User: The target is a DUF4404 family protein from a Bacteroidota bacterium, possibly a single domain: MLDKLTQLEDEVRSCNLPEFQKQELMIHIDNLRTELISSEEHSNPVKNAFNKLRLAVLEFEKDHPTLTKNVNEISTMLSNMGI
The starting nanobody is: QVQLQESGGGLVQAGGSLRLSCAASGSILSNSIAGWYRQAPGKEREFVAGITSDGLARYADSVKGRFTISRDNAKNTVYLQMNSLKPEDTAVYYCAVPIRRRGRLYSVYDTYNNYWGQGTQVTVSS
How does it sit?

Reply: All structures and binding outcomes here are computed, not measured, and numbering is sequential along each chain. Binder I33, Y37, F47, A96 and P98 surround the target's helical F20. Binder T52, L56 and R58 in CDR2 cover target I27, while binder D54, R58 and R100 form salt bridges with target K52, D30 and E59. In CDR3, Y112 rests on target L17, P18 and F60.

User: Which is predicted to bind more tightly, the starting design or I33->V in CDR1?

Reply: The starting design, by far. Isoleucine lies against target F20 and E24, whereas the valine variant has no reliable pose. The missing methyl may be needed to fill that space.

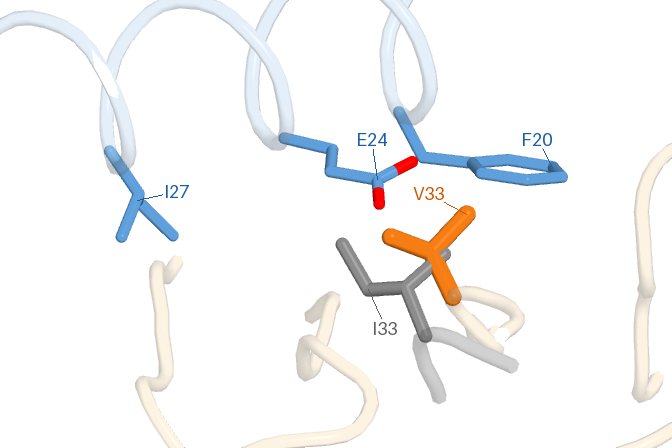
I33->V near target F20, E24 and I27, with the old side chain gray, the new one orange and the target blue. Dashes in these pictures mark polar contacts in a single prediction; some don't hold up in repeat predictions, and the text doesn't count them.

User: Should we expect Y106->N with Y109->N, both in CDR3, to improve binding?

Reply: Yes, improvement is expected, and this becomes the incumbent. Y106 touches target L58, Y109 has no stable contact, and neither asparagine has one. The pose shifts, bringing binder V108 onto target N16 and L17 and binder D110 to the target's E19 backbone. Neither mutation can be credited alone.

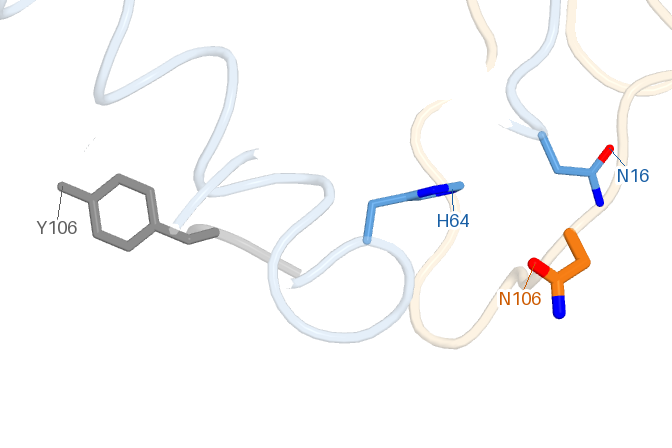
Y106->N with target N16 and H64, the old binder overlaid on the new pose.

User: Does G50->E in CDR2 help or hurt?

Reply: It is predicted to hurt badly. Glycine just grazes target F20 and I27, and glutamate leaves no dependable pose. A charged side chain probably fits poorly beside these nonpolar residues.

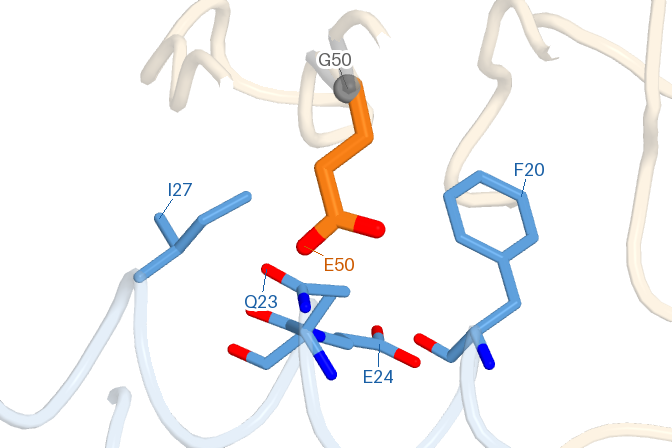
G50->E overlaid on the earlier pose, with target F20, Q23, E24 and I27.

User: Which is predicted to bind better, N106->G or the incumbent?

Reply: The incumbent, by a wide margin. Neither residue holds the target, but the pose moves and the new contacts of binder V108 and D110 vanish. Glycine may make CDR3 too flexible.

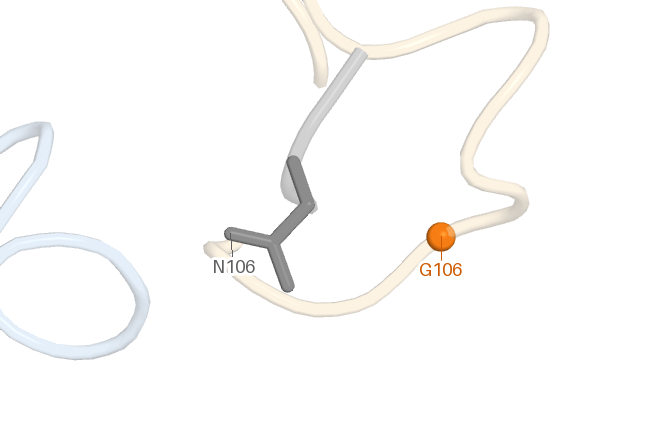
N106->G, the old binder overlaid on the new pose.

User: Would L105->E in CDR3 be an improvement?

Reply: No, expect a decline. Leucine brushes target D63, while glutamate makes no lasting contact, and binder V108 and D110 again let go. Repulsion from this acidic patch is plausible.

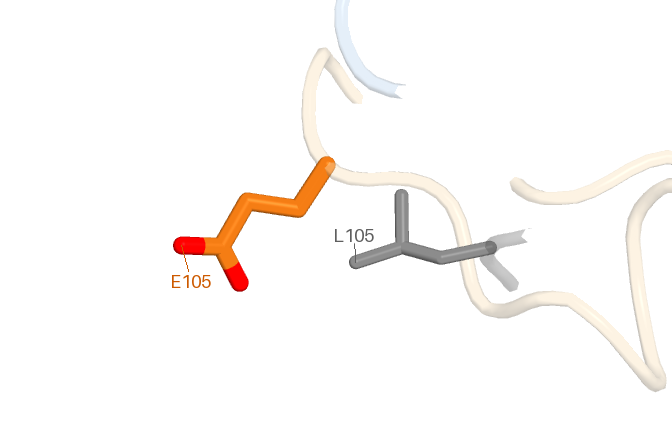
L105->E, the old binder overlaid on the new pose.

User: Is G35->Y in CDR1 helpful or harmful?

Reply: Harmful, in the predictions. Glycine scarcely meets target F20. Tyrosine contacts target F20 and Q23 and hydrogen-bonds to the backbone of F20 and E24, but the pose shifts and binder I33 and F47 lose F20. The added bulk seems to displace existing packing.

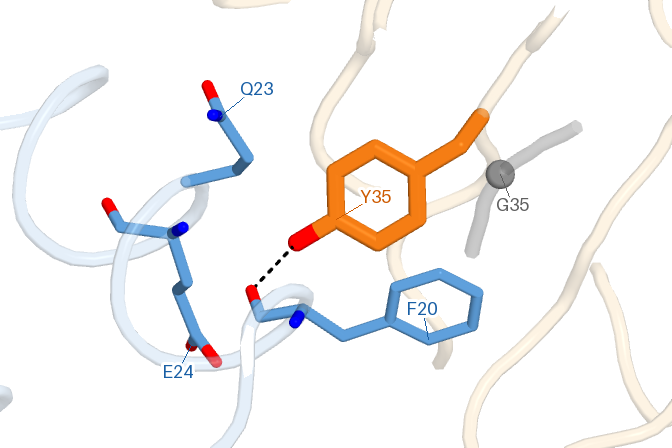
G35->Y with target F20, Q23 and E24.

User: How does L105->I compare with the incumbent?

Reply: Their predicted binding is about equal, so leucine stays. Isoleucine lies on target P18 and F60, where leucine only skims D63, but that brings no clear benefit.

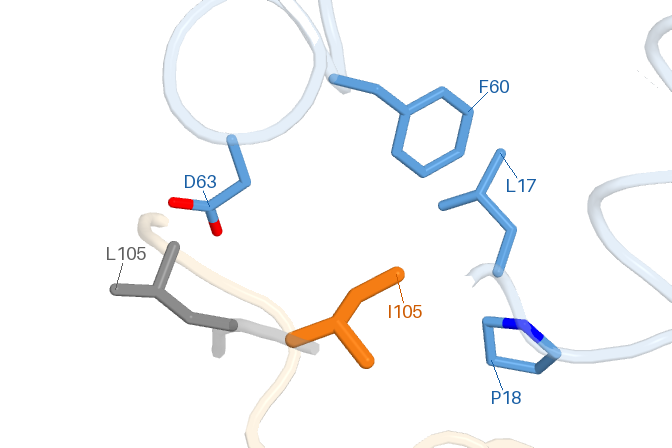
L105->I with target L17, P18, F60 and D63.

User: If we introduce A96->I in CDR3, should binding improve?

Reply: Yes, a gain is predicted, making this the incumbent. Both residues touch target F20, but isoleucine probably fills the space beside the ring better. The pose adjusts, with binder Y112 settling on target L17, P18 and F60 as binder V108 and D110 give up their earlier contacts.

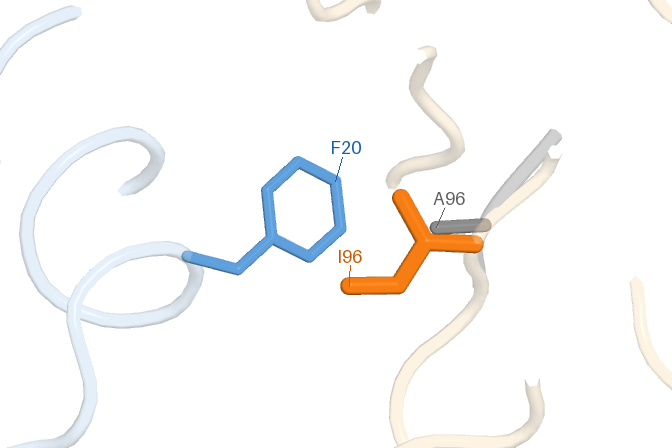
A96->I with target F20.

User: Does G35->H hurt or help?

Reply: It hurts predicted binding severely. Glycine's light touch on target F20 gives way to no credible pose, suggesting too little room for the ring.

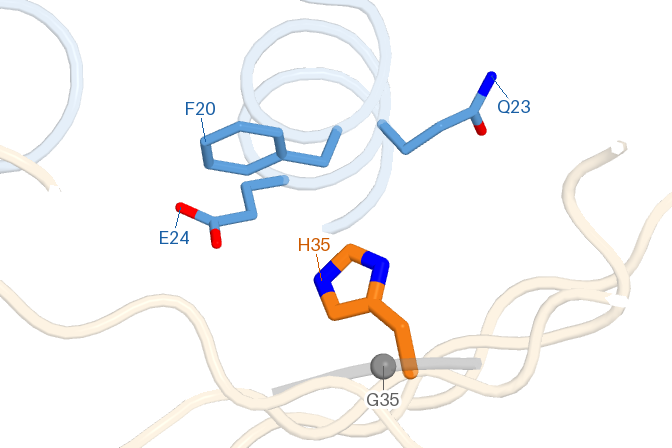
G35->H with target F20, Q23 and E24.

User: Which does the modelling favor, G35->L or the incumbent?

Reply: The incumbent, strongly. Leucine reaches target F20, but the pose shifts, binder I33 and F47 lose that ring, and binder Y37 loses its hydrogen bond to the F20 backbone. Aromatic, polar and aliphatic replacements all seem to crowd this spot.

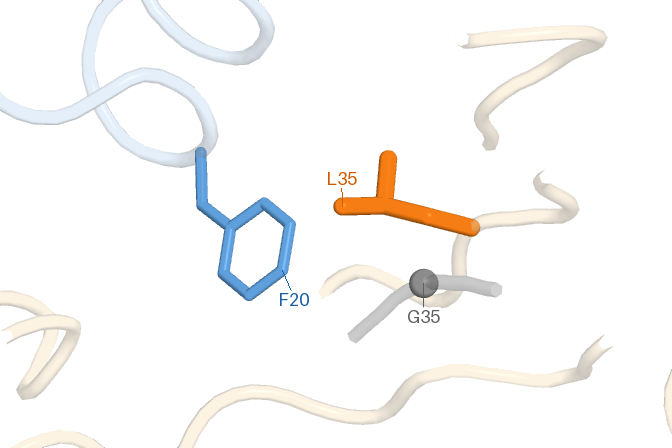
G35->L with target F20.

User: Should we expect a gain from I33->Q?

Reply: No, expect a steep decline. Glutamine keeps contact with target F20 and E24 and adds a hydrogen bond to E24. However, binder F47 loses target F20, and binder R100 loses a salt bridge to E24. A polar amide may be a poor wall for this pocket.

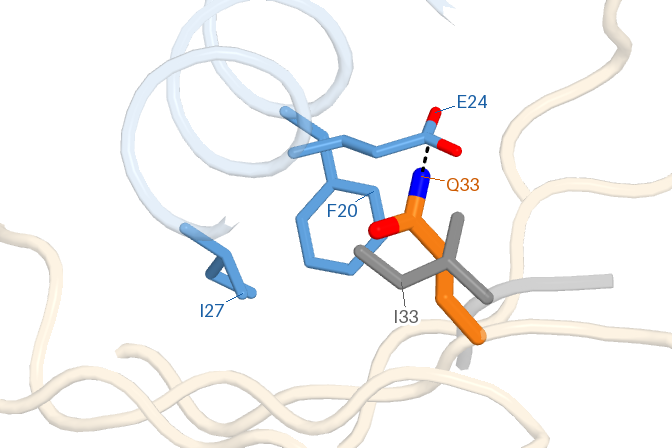
I33->Q with target F20, E24 and I27.

User: Do V108->L and N114->Y, together in CDR3, help or hurt?

Reply: They are predicted to hurt. V108 touches target D63, while leucine has no consistent partner. Tyrosine trades N114's hydrogen bond to target Q21 for packing on P18 and F20. Binder Y112 also loses its hydrogen bond to target D63. The two mutations' effects cannot be separated.

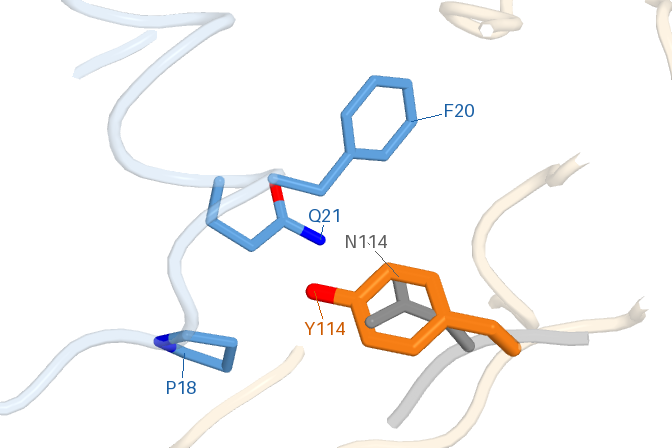
N114->Y with target P18, F20 and Q21.

User: Which should bind more tightly, N109->P or the incumbent?

Reply: Neither; they are modelled as equivalent, and asparagine stays. It has no regular target contact, and proline only grazes target D63, so this position seems peripheral.

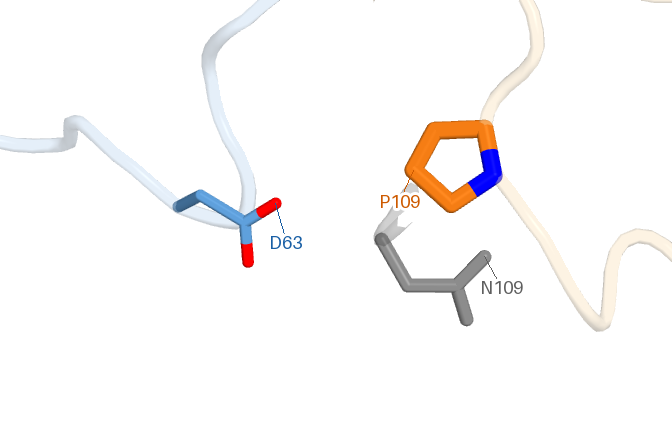
N109->P with target D63, the old binder overlaid on the new pose.

User: Would I33->M improve the binder?

Reply: No, weaker binding is expected. Methionine keeps target F20 and E24 and adds Q23, but binder Y112 loses target L17, P18 and its hydrogen bond to D63. With valine and glutamine also worse, isoleucine's particular size and shape appear to matter.

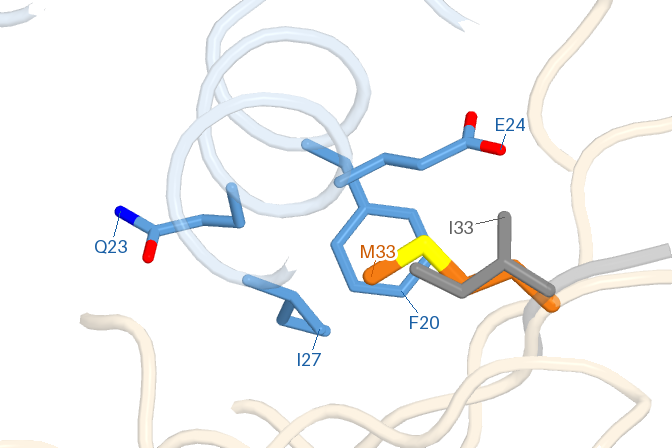
I33->M with target F20, Q23, E24 and I27.

User: Does S107->R in CDR3 hurt or help?

Reply: It helps predicted binding and becomes the incumbent. Serine hardly reaches target D63, whereas arginine lies against it and forms a salt bridge, a likely source of the gain. Binder L105 adds a backbone hydrogen bond to target E59, though binder R100 loses its bridge to E24.

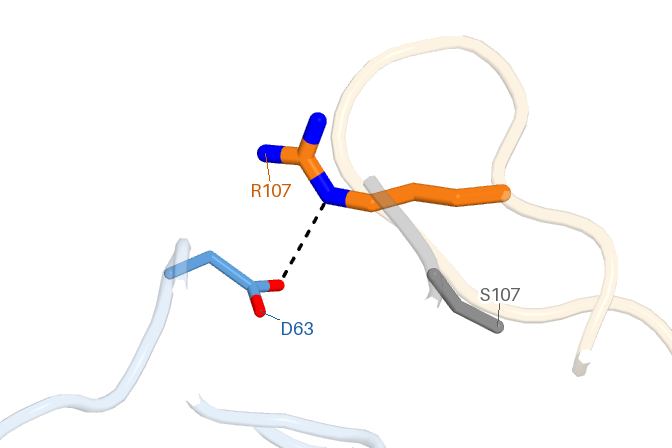
S107->R with target D63, the old binder overlaid on the new pose.

User: Which is predicted to hold better, Y112->E or the incumbent?

Reply: The incumbent. Tyrosine spans target L17, P18, Q21, F60 and D63 and hydrogen-bonds to D63. Glutamate keeps none of this, and binder R100 and L105 lose their bonds to target E59. An acid likely suits neither the nonpolar patch nor D63.

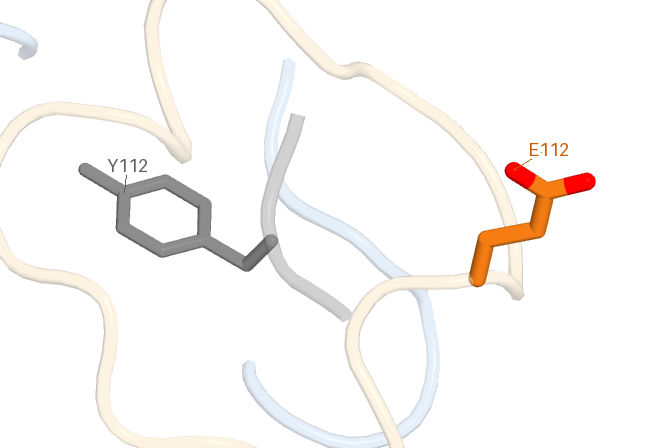
Y112->E, the old binder overlaid on the new pose.

User: Should Y112->F improve things?

Reply: No, expect a large decline. Phenylalanine retains only target P18, suggesting that tyrosine's hydroxyl anchors the ring through target D63. The contacts do not explain why it fares worse than glutamate.

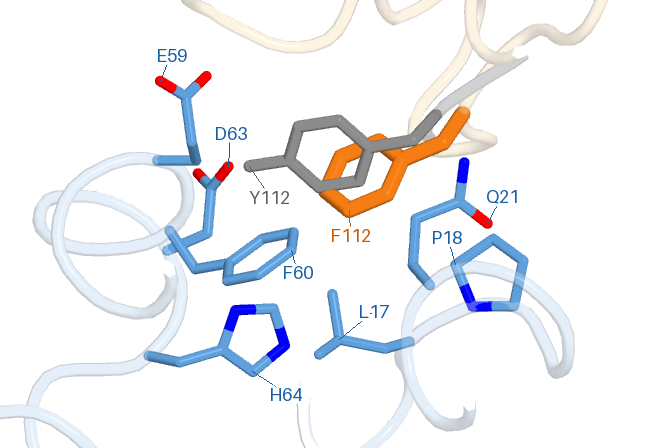
Y112->F with target L17, P18, Q21, E59, F60, D63 and H64.

User: Which design is best overall?

Reply: The one carrying Y106->N, Y109->N, A96->I and S107->R. It has a confidently modelled interface and is predicted to bind far better than the start.
Its sequence is: QVQLQESGGGLVQAGGSLRLSCAASGSILSNSIAGWYRQAPGKEREFVAGITSDGLARYADSVKGRFTISRDNAKNTVYLQMNSLKPEDTAVYYCIVPIRRRGRLNRVNDTYNNYWGQGTQVTVSS

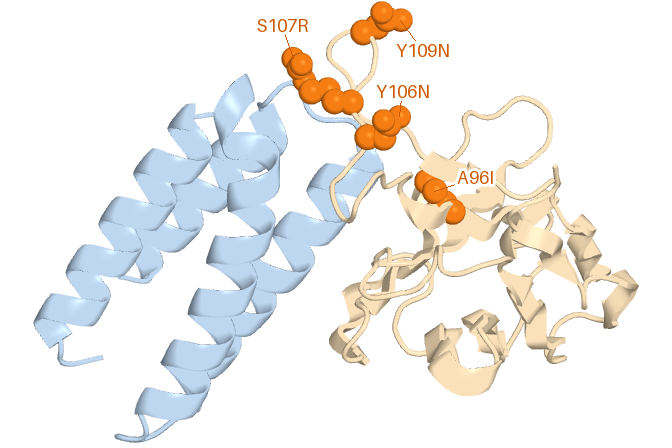
The final complex, target pale blue and binder pale orange, with changed side chains as orange spheres.

User: What does this target want from a binder?

Reply: The predictions favor a snug nonpolar pocket for target F20, built from binder I33, Y37, F47, I96 and P98, with glycines at 35 and 50 leaving room. CDR2's cover of target I27 and its salt bridges to D30 and K52 persist, though those binder residues are never varied.

Toward target E59 and D63, the predictions favor positive charge from binder R100 and R107. Binder Y112 appears to need both its ring, for target L17, P18 and F60, and its hydroxyl, for D63. Binder 105 accepts leucine or isoleucine, and the asparagines at 106 and 109 are favored as a pair.

The predictions argue against bulk at binder 35, glutamate at 50, 105 or 112, glycine at 106, and valine, glutamine or methionine at 33. They also suggest that a new contact is worth little if it dislodges the packing around target F20.